# Fitting a helical minibinder to the netrin receptor DCC

The surface covered by this binder lay on a fibronectin type-III domain of the netrin receptor DCC. It took in a loop carrying valine, glycine, serine, proline and tyrosine, along with neighboring strands where a histidine, a valine and another tyrosine sat among polar residues. All structures and outcomes described here came from a structural model and remain predictions, untested by experiment.

Target sequence: QPSSLHVRPQTNCIIMSWTPPLNPNIVVRGYIIGYGVGSPYAETVRVDSKQRYYSIERLESSSHYVISLKAFNNAGEGVPLYESATTRSITDPT

Starting minibinder, 87 residues: SYLAGIMRAAARVLRIKRRRLRQVGGDSKARREIRLSIAFVRRVRREARRQRANSLAAYQEFLALLRAQLRFADRVVETAERRRRNQ

Predicted complex (target, then binder):
Amino acid sequence: QPSSLHVRPQTNCIIMSWTPPLNPNIVVRGYIIGYGVGSPYAETVRVDSKQRYYSIERLESSSHYVISLKAFNNAGEGVPLYESATTRSITDPT
Amino acid sequence: SYLAGIMRAAARVLRIKRRRLRQVGGDSKARREIRLSIAFVRRVRREARRQRANSLAAYQEFLALLRAQLRFADRVVETAERRRRNQ
């Protein structure tokens, strides 16, 4: 399991950043990102083990998303971390 | 047991989300968002049961997820109420 997950919503994207598992003996092969409106099951993206951030693109504005992040290795997938984020409206000031 | 606690918390979250679904009325965007989140909580409950989640660590992680799901529902309702007021 990653040790933290932070999300920063924009109008049509969400920028996420994370920290790797705390135990240095855990060998992470990569991360699996899930996201969707109300559920992390709508889309799935794999990123390599060196990644610490990812920008989720082409999202609907003013929408409420759930994001999941899990690490994987040769033994399988770890327990996900979950966050939620609300994309900004088109009329929100920046 | 820890699993029993997770199951009770999930049931409470589902009851609350069903109330929120009624609260947003005919706001189709809000209703869709809440319905999708209900489906997700049902899947979380099923996964906790399948894993026989019965450790303090699993309990804490599932509860944190379930609490976040209540915050999600509250945000959806707030947005829907703002839309109604701005009519």

At the start, binder helix 2 ran along the target's V37 to Y41 loop, while helix 3 lay across target H64, V66, Y82 and S84. Each variant was made from the running best, initially the starting design, and compared with it. Replacements always refer to the binder.

1. According to the structural model, L36->H + S37->Y + F72->H greatly decreased binding. Binder L36 had rested on target V37, S37 had grazed target G38, and F72 had covered target G38, H64 and V66. The variant could not be placed reliably. Polar histidines may have suited these contacts poorly, or tyrosine may have crowded the loop, but the effects could not be separated.

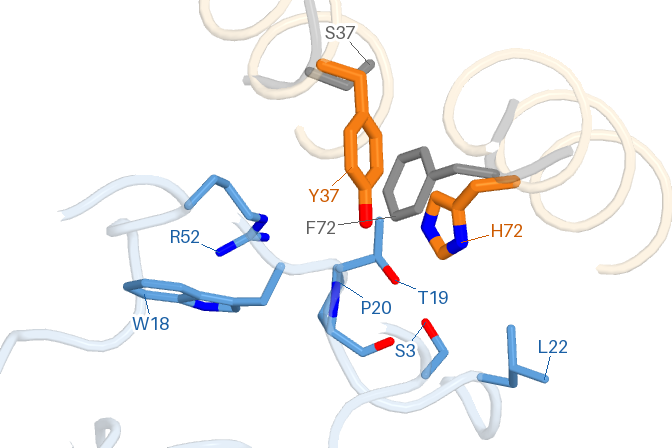
F72->H and S37->Y with target S3, W18, T19, P20, L22 and R52, showing old side chains in gray, new ones in orange and target residues in blue. In every panel, a dashed line is a polar contact in that particular model; the discussion ignores those that don't recur across predictions.

2. In the R43->Q + V76->I variant, predicted recognition of the target was poorer than in the running best. Binder R43, on helix 2, had leaned on target Y41, and V76, on helix 3, on target H64. The new binding arrangement was uncertain, so contacts could not explain the loss.

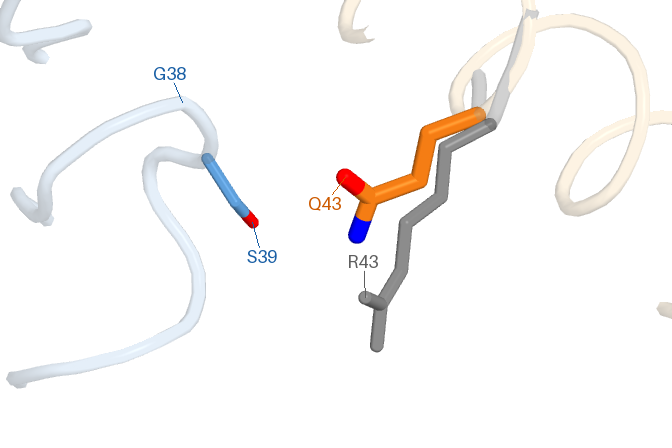
R43->Q with target G38 and S39.

3. Computed scoring of R32->F + E33->M + R43->M placed it below the running best. On helix 2, R32 had brushed target V37 and E60, R43 had met target Y41, and E33 had touched target V37 and hydrogen-bonded to both the side chain and backbone of target H64. No dependable pose emerged. Methionine is a poor substitute for glutamate's hydrogen bonding, which was one possible cause.

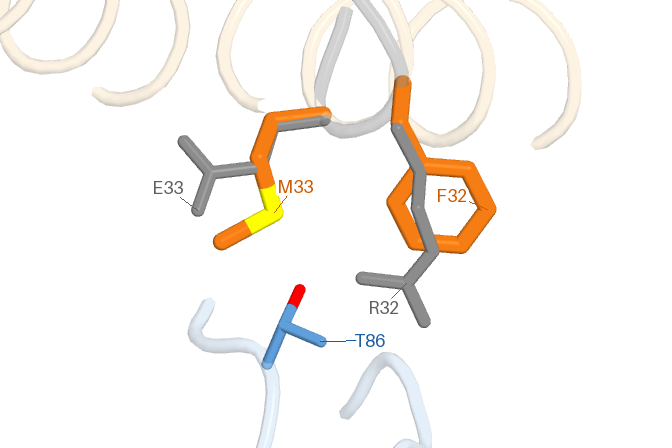
E33->M and R32->F with target T86.

4. In the A68->V + R75->S variant, the modelled interaction was greatly strengthened. On helix 3, A68 had made no lasting contact, whereas valine reached target Y82, E83 and S84. Binder R75 had hydrogen-bonded to target S84, while S75 bonded through its own backbone to target H64. Binder E61 also gained a hydrogen bond to target Y82. Valine plausibly filled a gap over the strand, though neither replacement was tested alone. Both were carried forward.

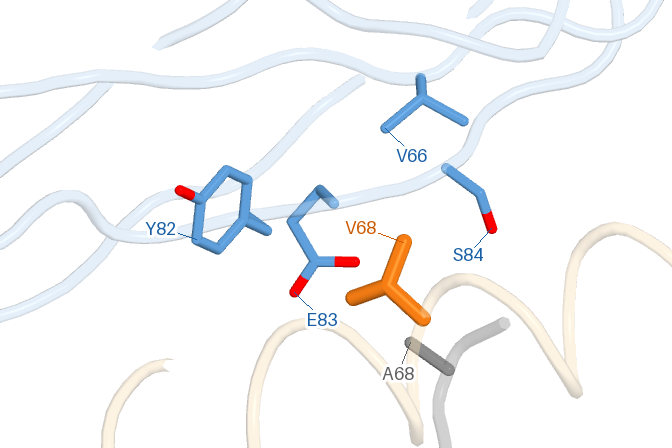
A68->V with target V66, Y82, E83 and S84.

5. The set K17->L + S37->T + F72->T was predicted to outperform the running best. Position 17, on helix 1, had no stable target contact before or after. Binder T37 touched target G38 more lightly than serine had, and T72 kept target H64 and V66 but gave up G38. Elsewhere, binder K29 reached target S62, L65 reached target P40, and R71 hydrogen-bonded to target S84, while binder E33 and E61 shed some contacts. A smaller residue at 72 may have let the helices settle differently. All three replacements were kept.

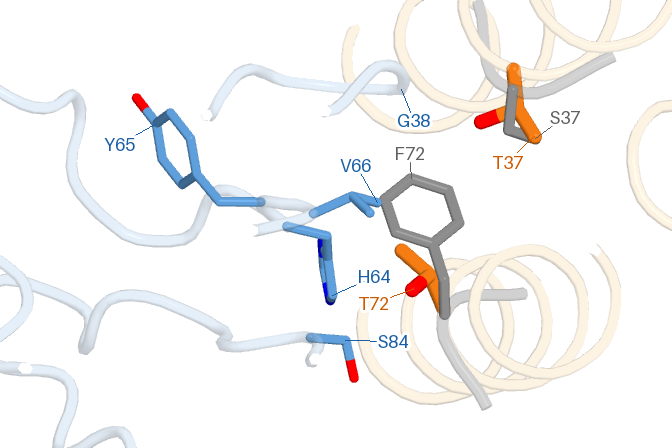
F72->T and S37->T with target G38, H64, Y65, V66 and S84.

6. With E33->N, the binder probably underperformed the running best in the model. The shorter, neutral side chain still lay against target V37, but its hydrogen bond moved from the side chain of target H64 to the backbone. Binder K29 also shifted its contacts around target S61 and S62. Glutamate's reach and charge may have suited the histidine better, and E33 stayed.

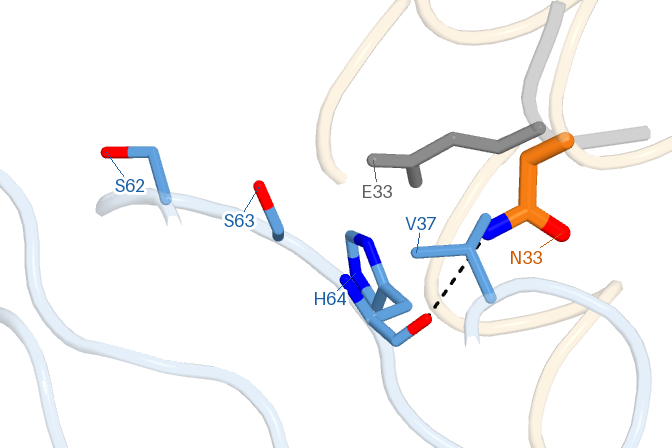
E33->N with target V37, S62, S63 and H64.

7. The structural model indicated that F40->I sharply decreased binding. This helix 2 phenylalanine had spread across target S39, P40 and Y41, and with isoleucine the binder found no convincing placement. Flat aromatic rings often fit well against proline and tyrosine, which suggested that the loop needed that shape as well as a hydrophobic partner.

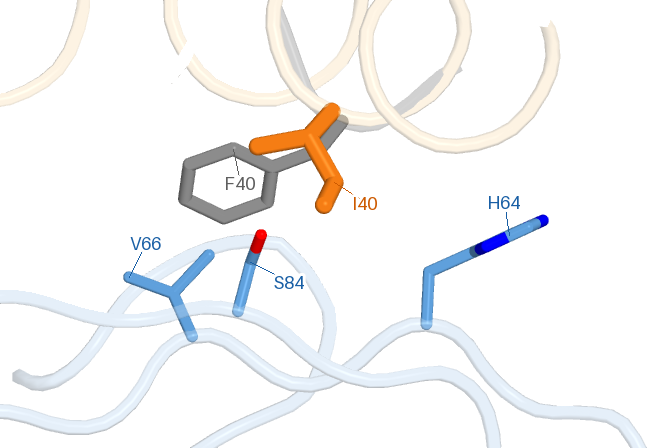
F40->I with target H64, V66 and S84.

8. In the Q69->L variant, predicted recognition improved over the running best. On helix 3, Q69 had hydrogen-bonded to the backbone of target G38. Leucine instead nestled against target V66, and binder F40 extended its contact to target G38. Burying nonpolar surface was apparently worth more than a hydrogen bond that water could also supply. L69 was carried forward.

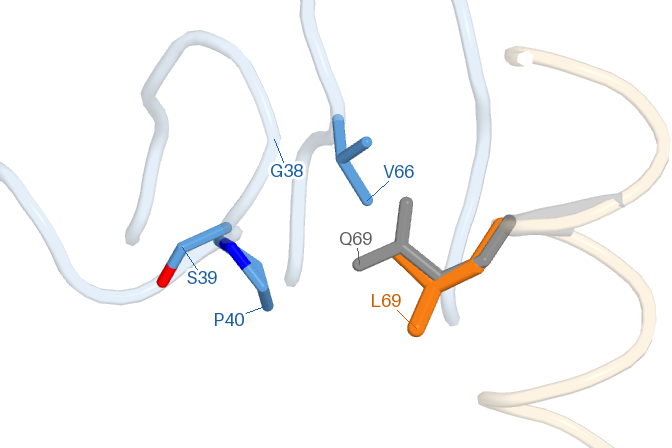
Q69->L with target G38, S39, P40 and V66.

9. Computed scoring put E61->F far below the running best. On helix 3, E61 had lain against target P80 and Y82 and hydrogen-bonded to that tyrosine. Phenylalanine touched target V79 and Y82 but could not make the bond. Binder F40 lost target G38 and L65 lost target P40, while binder K29 and R32 formed salt bridges with target E60. Losing the polar anchor may have shifted the whole binder.

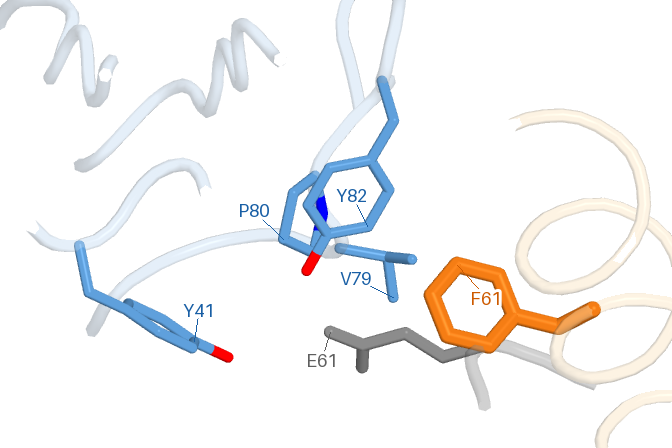
E61->F with target Y41, V79, P80 and Y82.

10. In the L66->A variant, the modelled interaction was probably weakened. Neither side chain at this helix 3 position touched the target consistently, so the contacts offered no explanation. Leucine, which was retained, may have supported the binder's own fold.

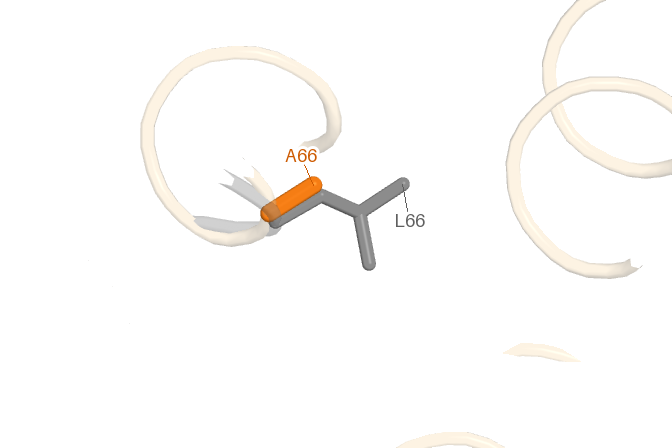
L66->A, with no target residue near enough to draw.

11. Set against the running best, T37->S was predicted to underperform. Binder T37 had only skimmed target G38, whereas serine hydrogen-bonded to its backbone, and binder E33 regained a bond to the backbone of target H64. However, binder K29 lost packing against target S63, F40 lost target G38, and R71 lost its bond to target S84. Threonine's methyl group may have helped to position helix 2, and T37 stayed.

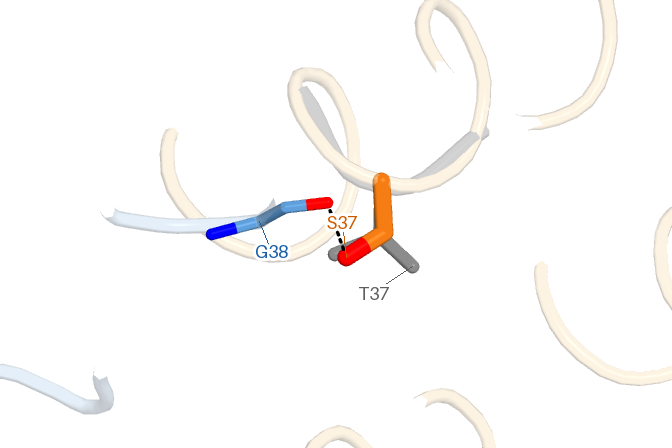
T37->S with target G38.

12. Assessed in the model, K29->Y + V68->Y fell far short of the running best. Binder K29, on helix 2, had engaged target S61, S62 and S63 through hydrogen bonds and packing, and V68 had sat on target Y82 and E83. The variant's pose was unresolved. Either tyrosine could have been too bulky for its site.

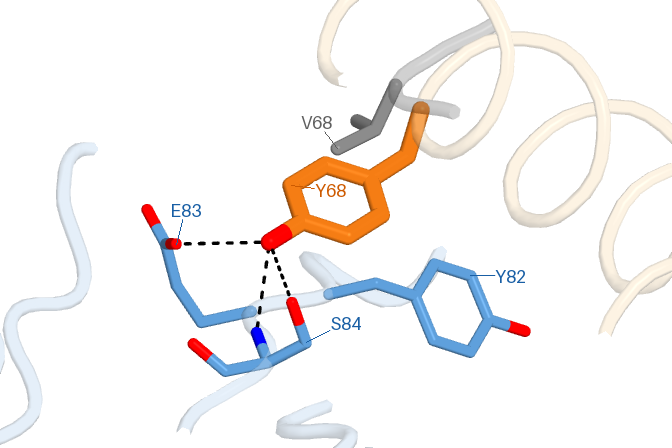
V68->Y with target Y82, E83 and S84.

13. According to the structural model, T37->S + F40->E + T72->R greatly decreased binding. Binder S37 made no persistent contact. E40 hydrogen-bonded to target S39 and still touched Y41, but no longer covered target G38 and P40. Binder R72 reached target G38 and bonded to the backbone of H64 while leaving target V66. The charged side chains seemed to trade useful nonpolar contact for less valuable hydrogen bonds, though no single replacement could be blamed.

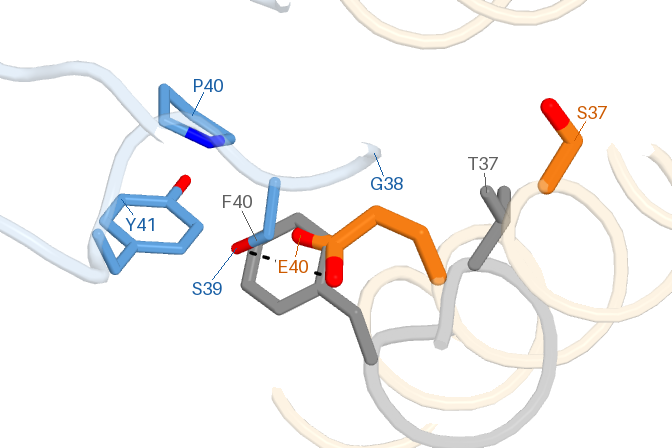
F40->E and T37->S with target G38, S39, P40 and Y41.

14. In the E33->Y + T72->I + R83->N variant, predicted recognition was much poorer than in the running best. Binder E33 had hydrogen-bonded to target H64, T72 had rested on target H64 and V66, and R83, on helix 3, had scarcely reached target S62. No trustworthy pose was found. Two larger residues may have crowded the histidine.

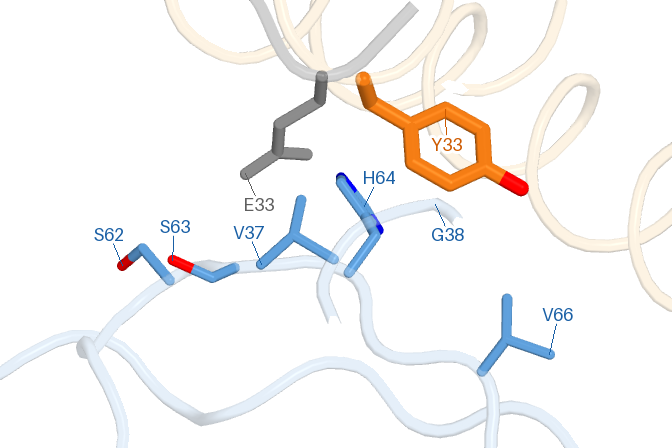
E33->Y with target V37, G38, S62, S63, H64 and V66.

15. Computed scoring placed E61->N + V76->S + T79->N far below the running best. Along helix 3, E61 had held target P80 and Y82, while V76 and T79 had both touched target H64, the threonine adding a hydrogen bond. The new contacts could not be established, but the replacements plausibly loosened both ends of the helix's contact surface.

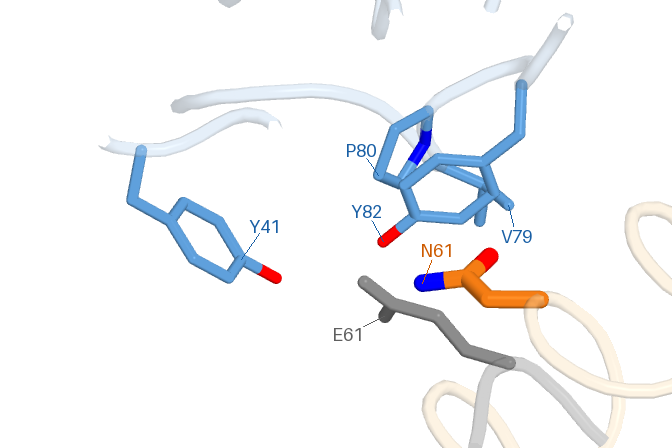
E61->N with target Y41, V79, P80 and Y82.

16. In the K29->L + V76->Y variant, the modelled interaction was severely weakened, and the binder's placement was uncertain. Leucine's side chain could not reproduce the hydrogen bonds from binder K29 to target S61 and S63, and tyrosine may not have fitted where binder V76 had met target H64. Either could have accounted for the drop.

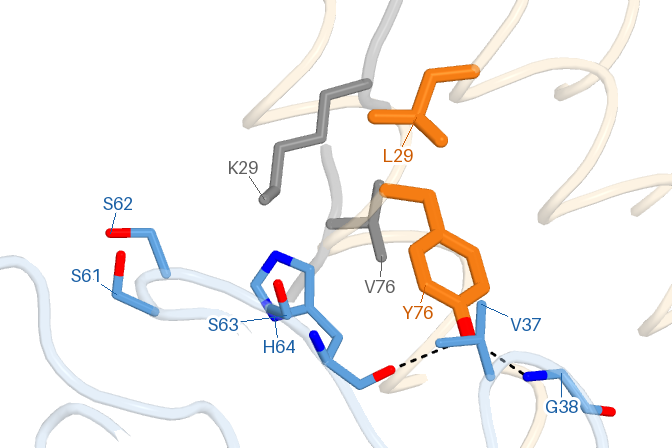
V76->Y and K29->L with target V37, G38, S61, S62, S63 and H64.

17. The set N54->L + T72->F + S75->R was predicted to underperform the running best by a wide margin. Position 54, in a binder loop, made no regular target contact either way. The other two replacements restored starting residues: F72 spread beyond target H64 and V66 to V37, G38 and Y65, and R75 bonded to target S84 in place of H64. Meanwhile, binder E33 lost its hydrogen bond to target H64, and F40 lost target G38. The larger residues may have made their contacts at the expense of others.

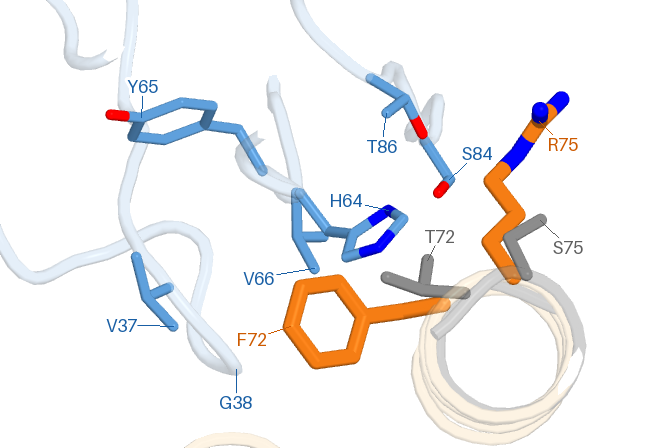
T72->F and S75->R with target V37, G38, H64, Y65, V66, S84 and T86.

The best design overall was variant 8, which carried K17->L + S37->T + A68->V + Q69->L + F72->T + R75->S. It was predicted to be far better than the start, and its interface was modelled with confidence.

Final sequence: SYLAGIMRAAARVLRILRRRLRQVGGDSKARREIRLTIAFVRRVRREARRQRANSLAAYQEFLALLRVLLRTADSVVETAERRRRNQ

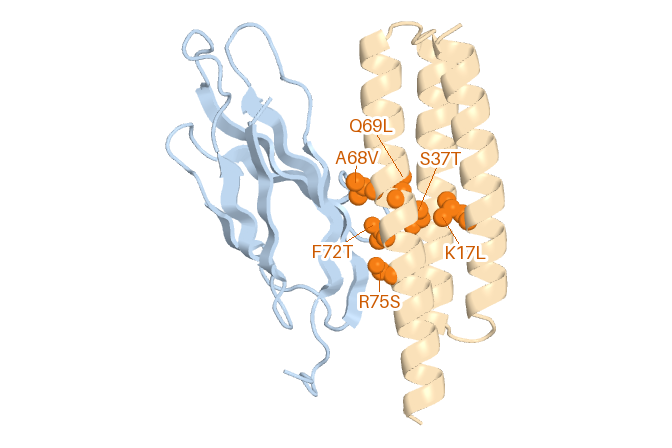
The final complex, with the target in pale blue, the binder in pale orange and side chains that differ from the start as orange spheres.

Along the target's V37 to Y41 loop, the predictions favored an aromatic ring at binder position 40 and threonine over serine at 37, with binder L36 against target V37. Over the strands, they favored leucine at 69 against target V66, glutamate at 61 bonding to target Y82 and, less certainly, glutamate at 33 bonding to target H64. Apart from L36, each of these preferences was backed by a single replacement.

The remaining preferences rested on grouped replacements and modelled contacts. The favored design surrounded target H64 with the compact binder residues T72, S75, V76 and T79, and offered K29 to the target's run of serines. It set nonpolar L65 and V68 against target Y82, while binder R71 formed a salt bridge with target E83 and a hydrogen bond with target S84. The predictions argued against removing the ring at 40, swapping the polar anchors at 29, 33 and 61 for hydrophobic residues, or adding much bulk at 68, 72, 75 and 76. An extra hydrogen bond did not appear to help when it came at the cost of packing elsewhere.